# Nanobody substitutions against a bacterial L-asparaginase

Target, a bacterial L-asparaginase: MRAIFIITIVMYGVLAGLKSRFSTCYTLCSCIRDSFSNWNLSHMSISLLITGGTIDKHYNPLNGELIFADSNIPALLEQGRCQVDFNIETVMAKDSLEMDDADRASILAACQASETSSIIITHGTDTMVETATVLSQSLQGKTVVLVGAMIPFAFKQSDALFNVGCAIGAVQCLNEGVYIAMNGQIFPWDKVVKNKAKGHFQSI

Starting binder, a 116-residue nanobody (VHH): QLQLVESGGGLVQAGGSLRLSCTASGSTDAMGWFRQGPGKEREFVAVIYGYGSEIYYVDSVKGRFTISRDNAKNTLYLQMNSLKSEDTAVYYCAAADPESSGYSYWGKGTRVTVSS

Predicted complex (target, then binder):
Amino acid sequence: MRAIFIITIVMYGVLAGLKSRFSTCYTLCSCIRDSFSNWNLSHMSISLLITGGTIDKHYNPLNGELIFADSNIPALLEQGRCQVDFNIETVMAKDSLEMDDADRASILAACQASETSSIIITHGTDTMVETATVLSQSLQGKTVVLVGAMIPFAFKQSDALFNVGCAIGAVQCLNEGVYIAMNGQIFPWDKVVKNKAKGHFQSI
Amino acid sequence: QLQLVESGGGLVQAGGSLRLSCTASGSTDAMGWFRQGPGKEREFVAVIYGYGSEIYYVDSVKGRFTISRDNAKNTLYLQMNSLKSEDTAVYYCAAADPESSGYSYWGKGTRVTVSS
């Protein structure tokens, strides 16, 4: 903050040669330099892995239940007017409470096979931390953000667009690791729990 | 386990009103009312998702029934107006986690009888 402010004053107060000022800016702002230097390499494409959860459910008017159909994720990205280049893959369409070890292994394998280093996983919220734990134990060289919704994207008052927007921003800025993006917050995989009584995620 | 307790059933004349209540032992995202009439299969009546943000009704009760919830009290309501004899049923409160299949938690039911 203070280093960025000082560099901003120097740039506006002196109207000569841009090359020298950019070199000085990089040197003075070493605290943010790694973020900028890595930005171009990881920003080219993001893998988006679809696994189901409430975010992808629809209301069934025949019986009053929520069901899976086509994923809501493409419509979500279109509504957000997203310009990020995604490699989208549907791995499964499951409630996270119905996932077993083989399901989480399939998600891990999809992450390992990804051509990108930046990965977003749409996932049900109830066992999202369990999947994040499996990924953290085996993945290397990847920045992974798991994201979901408490309310299906298909509903007017869904949190889905907000959470996915946060995940897209986070995956471009975070170092290698496994994270959860929910409720406007970004959590490391091992520092978070879902509070079912309050309907949100919280730090531990 | 989530426990659900219904109340408010009884005998009412056609055209009359009743209000059903369901108290839950904990918070859940999705709650609804279902009913089973004499000799019929159980049918959905009204459901509320997203802690109150999405409300749906079966067509036969639209405009007559109103579902609502008080999240602070973990209580679900069904206001039933303009009752008809075909509304005679046992009414069940149900709850689901939207990340599970179907409705997993059920009350014991409360009987509503609509007389002509």

The site combined an apolar patch, formed by target Tyr59, Leu66, Ile151, Pro152 and Phe155, with a polar region around target Thr54, Asp95, Ser96, Thr125 and Asp126. In the starting design, binder Tyr49, Glu54 and Tyr56 lay against the patch, and Glu99, in the CDR3 loop, reached into the polar region. Binder Phe44 and Tyr103 rested on the target stretch from Asn63 to Glu65.

Binding was never measured, and every structure and outcome here is a computed prediction. Residues are numbered sequentially along each chain, without an antibody numbering scheme. Each round was built on and compared with the baseline, meaning the best design up to that point.

## Round 1: V47L + P98G

The predicted effect of V47L + P98G on affinity was detrimental. Binder Val47 had only grazed target Tyr59 and Gly64, while the backbone of binder Pro98 had hydrogen-bonded to target Lys57. The variant could not be placed reliably on the target, so its contacts were unknown. Exchanging rigid proline for flexible glycine may have loosened CDR3, although the larger leucine could also have contributed. Neither substitution was kept.

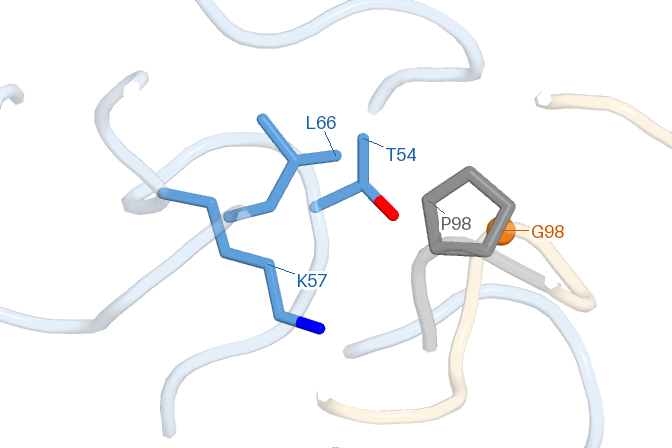
P98G near target Thr54, Lys57 and Leu66, with the old side chain in gray, the new residue in orange and target residues in blue. In every panel, a dashed line is a polar contact in that particular model; the text goes by what most predictions agree on, which may be fewer bonds.

## Round 2: Y56M

The Y56M variant was predicted to be an impaired binder. Binder Tyr56 had packed against the rings of target Tyr59 and Phe155, and no dependable pose emerged with methionine. Methionine is hydrophobic but flexible and lacks both ring and hydroxyl, so the loss suggested that greasiness alone was not enough here. Tyr56 stayed.

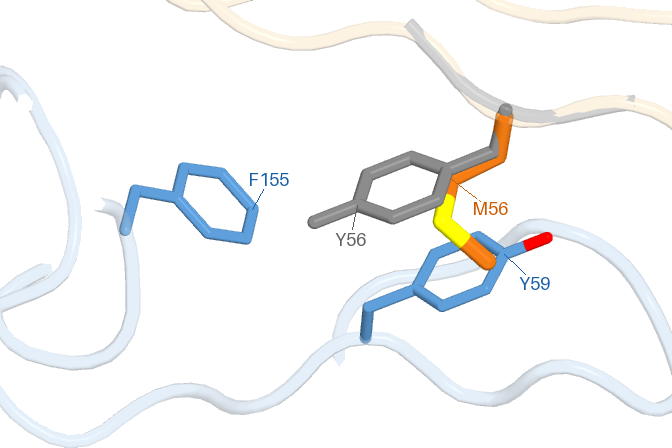
Y56M beside target Tyr59 and Phe155, with the variant laid onto the baseline pose.

## Round 3: G50L + D97G

Prediction placed G50L + D97G far below the baseline. Binder Gly50 had lightly touched target Ile151, and binder Asp97 had sat near the like charge of target Asp126. Removing that repulsion might have been expected to help, but the variant's position on the target became uncertain. Leucine may have lacked room, or glycine may have made CDR3 too mobile. Both substitutions were dropped.

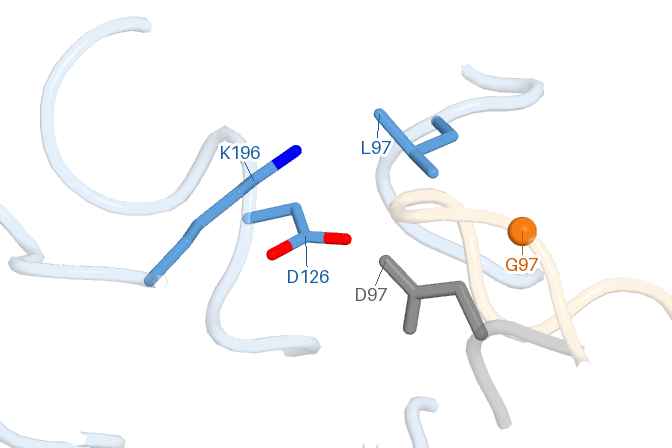
D97G superposed on the baseline pose, with target Leu97, Asp126 and Lys196.

## Round 4: G50L + Y51G

With G50L + Y51G, the binder was predicted to hold the target much less firmly. Binder Tyr51 had made no consistent contact and Gly50 had only brushed target Ile151, so lost contacts did not explain the result, and the variant gave no trustworthy pose. A second large loss involving G50L cast suspicion on bulk at position 50, though that substitution was not tested alone. The baseline was unchanged.

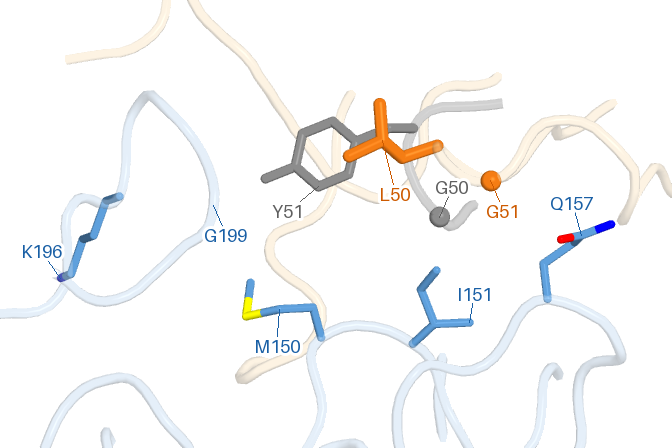
G50L + Y51G with target Met150, Ile151, Gln157, Lys196 and Gly199.

## Round 5: E54K + D97V

The expected effect of E54K + D97V on affinity was strongly detrimental. Binder Glu54 had leaned on target Phe155 and hydrogen-bonded to the backbone of target Lys156. The new contacts could not be established, but a lysine side chain cannot accept a hydrogen bond as glutamate does, and it might have been repelled by Lys156. Valine removed the binder charge near target Asp126, with an effect that could not be separated from that of lysine. The pair was discarded.

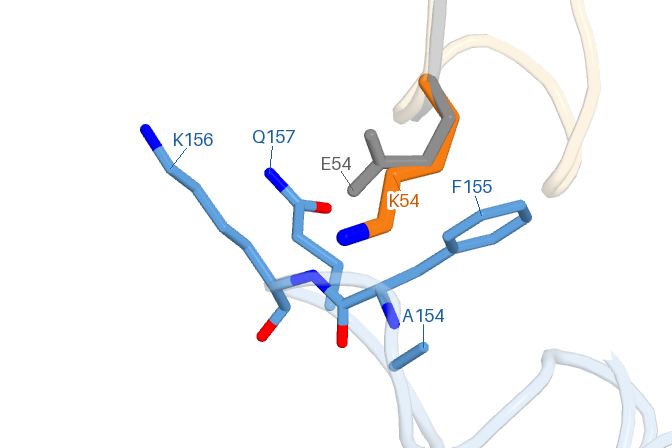
E54K laid onto the baseline pose, next to target Ala154, Phe155, Lys156 and Gln157.

## Round 6: Y56N + Y103N

For Y56N + Y103N, the computed verdict was a severely impaired binder. Binder Tyr56 had contacted target Tyr59 and Phe155, and binder Tyr103 had lain against target Glu65. No clear binding arrangement was found for the variant. Asparagine is short and polar, and probably could not replace the broad packing surface of these rings. Both tyrosines were retained.

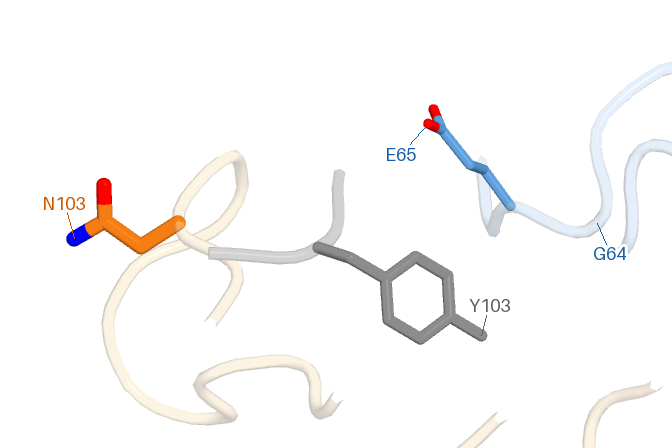
Y103N overlaid on the baseline pose beside target Gly64 and Glu65.

## Round 7: G50E + Y56F

Modelling put G50E + Y56F below the baseline. Phenylalanine preserved the ring that had met target Tyr59 and Phe155, giving up only the hydroxyl, while glutamate added bulk and charge where binder Gly50 had skimmed the apolar target Ile151. The result fitted a need for glycine at position 50, but with two changes and an unreliable pose, a role for the hydroxyl remained possible. Neither was carried forward.

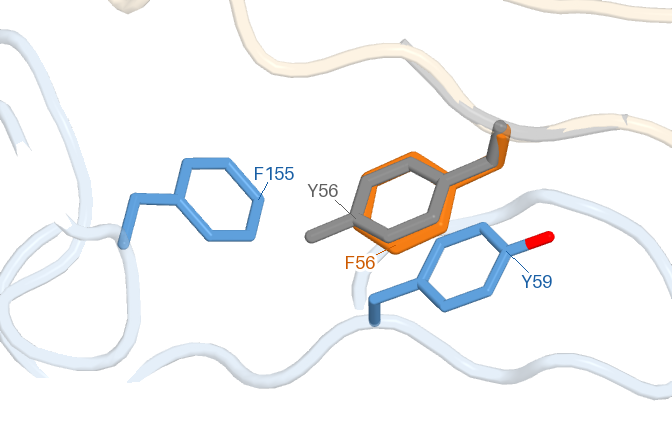
Y56F with target Tyr59 and Phe155, shown on the baseline pose.

## Round 8: A30V + G102K

With A30V + G102K, the binder was expected to hold the target less firmly. Binder Ala30 had no lasting contact, and Gly102 had only marginal contact with target Glu65. Lysine might have paired with that glutamate, but the modelled complex was too uncertain to tell. The contacts did not account for the loss, and the baseline stood.

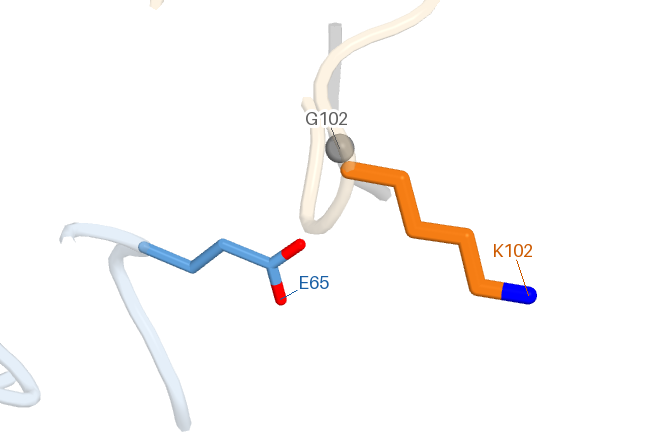
G102K beside target Glu65.

## Round 9: E99N + S100N

The computed effect of E99N + S100N on affinity was highly detrimental. Binder Glu99 had hydrogen-bonded to target Ser96 and the backbone of Thr125 while fitting against Gly124 and Asp126. Binder Ser100 had bonded to target Lys57 through its own backbone, which asparagine could in principle also do. The variant's placement was unresolved, but one plausible reading was that the shorter, neutral Asn99 could not reproduce the glutamate's hydrogen bonds. Both substitutions were set aside.

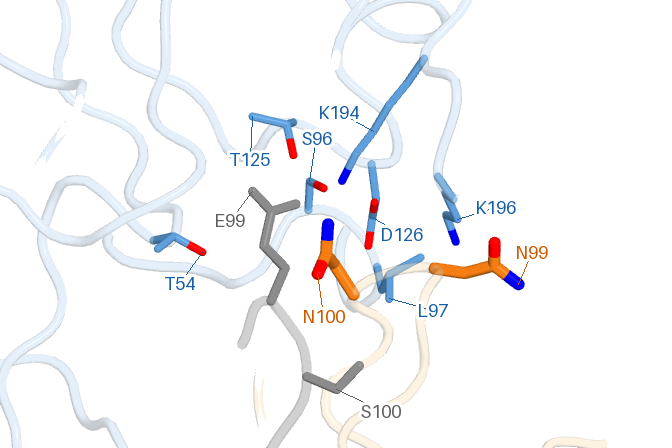
E99N + S100N laid onto the baseline pose among target Thr54, Ser96, Leu97, Thr125, Asp126, Lys194 and Lys196.

## Round 10: Y56I + E99W

The Y56I + E99W variant came out of the prediction as an impaired binder. Isoleucine removed the ring facing target Tyr59 and Phe155, and tryptophan replaced the carboxylate that had bonded to target Ser96 and Thr125. No credible pose showed what the new residues did. Either a branched side chain against the aromatic patch or a bulky ring in the polar region could have fitted poorly. The starting design remained the baseline.

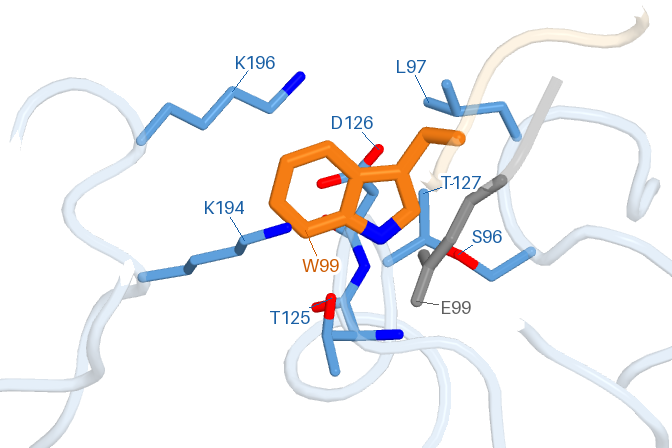
E99W superposed on the baseline pose, with target Ser96, Leu97, Thr125, Asp126, Thr127, Lys194 and Lys196.

## Round 11: Y49F + G52A

Prediction placed Y49F + G52A above the baseline. Binder Phe49 kept the tyrosine's packing against target Tyr59, Leu66 and Phe155, but lost its hydrogen bond to the backbone of Gly64. Binder Ala52 reached target Phe155, whereas glycine had made no regular contact.

Elsewhere, binder Tyr51 gained contact with target Met150 and Ile151, and binder Tyr103 with target Gly64. Binder Ser53 lost its packing against target Gln157, and binder Glu54 its bond to target Lys156. The added apolar contact appeared to outweigh the polar losses, though neither substitution could be credited alone. Both entered the baseline.

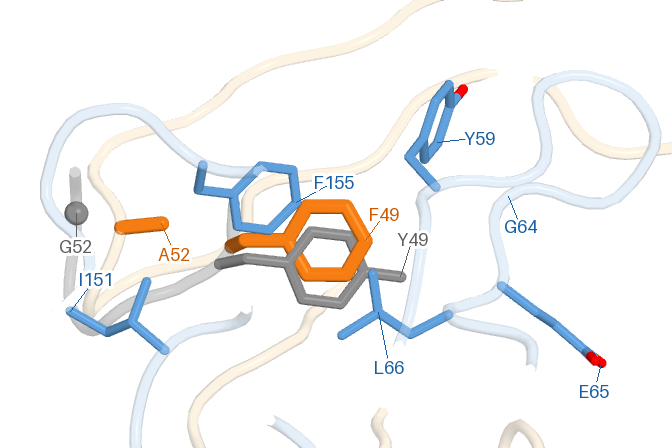
Y49F + G52A with target Tyr59, Gly64, Glu65, Leu66, Ile151 and Phe155.

## Round 12: P98Y

With P98Y, the binder was predicted to hold the target more firmly. In the current baseline, binder Pro98 had offered only a backbone hydrogen bond to target Thr54. Tyr98 packed against target Thr54, Leu66, Met150, Ile151, Pro152 and Phe155, and its backbone bonded to Lys57. The large ring probably filled a mostly hydrophobic space that proline had left open.

Binder Glu54 also recovered its bond to the backbone of target Lys156, while binder Tyr51 and Tyr56 lost contact with target Met150 and Phe155, respectively. As the only substitution, P98Y accounted for the gain, and it was carried forward.

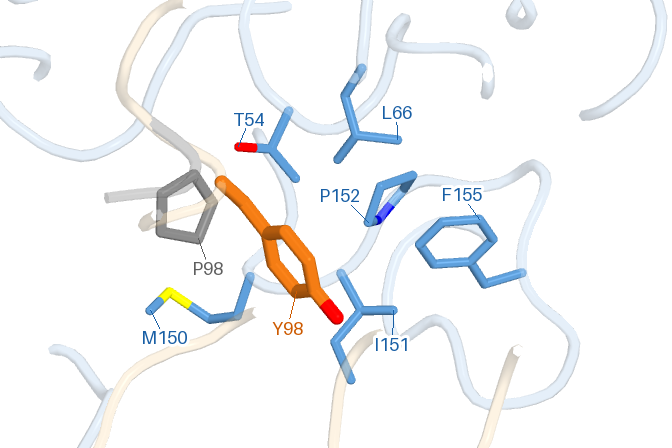
P98Y among target Thr54, Leu66, Met150, Ile151, Pro152 and Phe155.

## Round 13: Y51G + S53D

The predicted effect of Y51G + S53D on affinity was beneficial. By this stage, neither binder Tyr51 nor Ser53 touched the target consistently. Afterwards, Gly51 just brushed target Ile151 and Gln157, and Asp53 grazed the same glutamine. Such faint contacts did not explain the gain, although glycine and aspartate both suit tight turns and may have eased the shape of this loop. The result also made G50L the likelier cause of the loss in round 4, albeit on a different baseline. Both substitutions were kept.

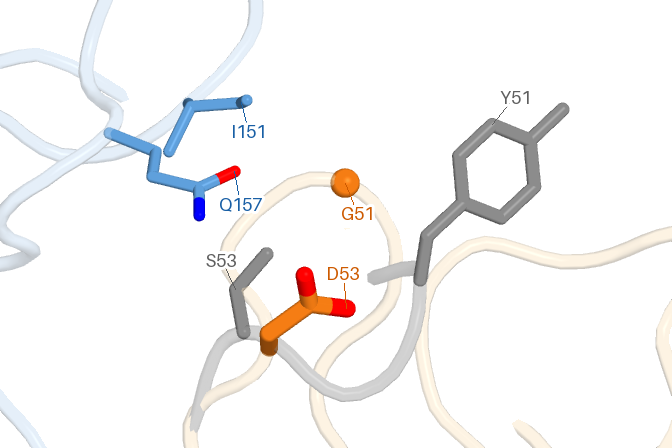
Y51G + S53D near target Ile151 and Gln157, with the previous binder laid onto the variant's pose.

## Round 14: Y98F + G102K

For Y98F + G102K, the modelled verdict was an impaired binder. Binder Phe98 retained the packing against target Thr54, Leu66, Ile151, Pro152 and Phe155, and its backbone bonded to Thr54 as well as Lys57. The backbone of binder Ser101 gained a bond to target Asp95. Binder Lys102, like the glycine before it, hardly reached target Glu65 and formed no salt bridge.

The contacts offered no clear reason for the decline. G102K had now appeared in two losing variants, but the missing hydroxyl at position 98 could also have mattered. Neither substitution was adopted.

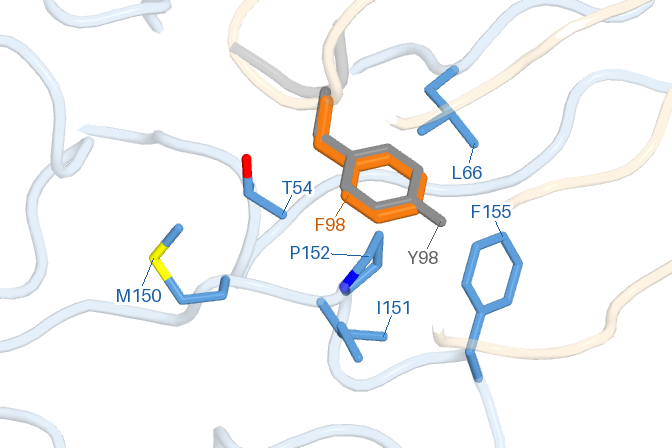
Y98F with target Thr54, Leu66, Met150, Ile151, Pro152 and Phe155.

## Round 15: Y103V

Modelling put Y103V far below the baseline. Binder Tyr103 had lain across target Gly64 and Glu65 and hydrogen-bonded to the backbone of Gly64. Valine kept only a glancing contact with Glu65. This single change suggested that the position needed tyrosine's reach, flat ring or hydroxyl, in keeping with the large loss when asparagine was tried there in round 6. Tyr103 stayed.

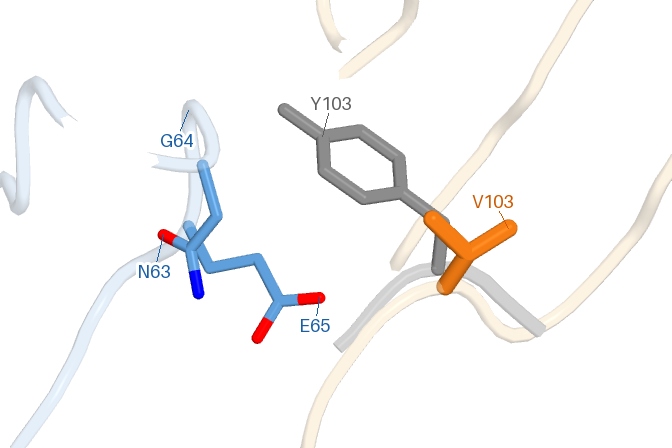
Y103V beside target Asn63, Gly64 and Glu65.

## The final design

The best design came from round 13 and carried Y49F + Y51G + G52A + S53D + P98Y. It was predicted to be far better than the starting nanobody, and its interface was modelled with confidence.

Final sequence: QLQLVESGGGLVQAGGSLRLSCTASGSTDAMGWFRQGPGKEREFVAVIFGGADEIYYVDSVKGRFTISRDNAKNTLYLQMNSLKSEDTAVYYCAAADYESSGYSYWGKGTRVTVSS

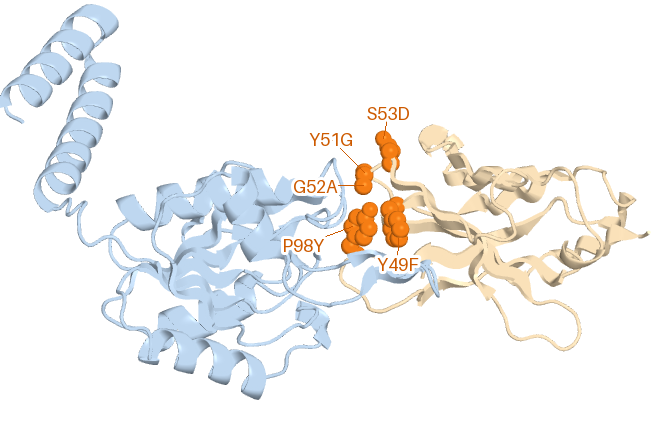
The whole final complex, with the target in pale blue, the binder in pale orange and the side chains that differ from the start as orange spheres.

## What this target wants from a binder

The predictions favored aromatic cover for the apolar patch. The clearest gain came from binder Tyr98, which in the final design met target Thr54, Leu66, Ile151, Pro152 and Phe155. Binder Phe49 and the small Ala52, favored as a pair, shared the surface around target Phe155, and binder Tyr56 lay against target Tyr59. Along target Asn63 to Glu65, binder Tyr103 was strongly preferred to valine, and binder Phe44 added packing but was never varied.

The favored design also kept its interface glutamates. Binder Glu54 bonded to the backbone of target Lys156, and binder Glu99 ended up bonded to target Thr54 and Thr125 despite the nearby negative charges of Asp95 and Asp126. Every variant that replaced binder Glu54, Asp97 or Glu99 fared worse, though always alongside another substitution, so neighbouring like charges alone were a poor reason to remove an acid. The backbones of binder Tyr98 and Ser100 tied CDR3 to target Lys57, and Gly51 with Asp53 was favored at the rim.

The predictions argued most directly against trading binder Tyr56 or Tyr103 for a nonaromatic side chain. On the weaker evidence of paired substitutions, they also disfavored leucine or glutamate at binder position 50, lysine at 54 or 102, and glycine at 97 or 98.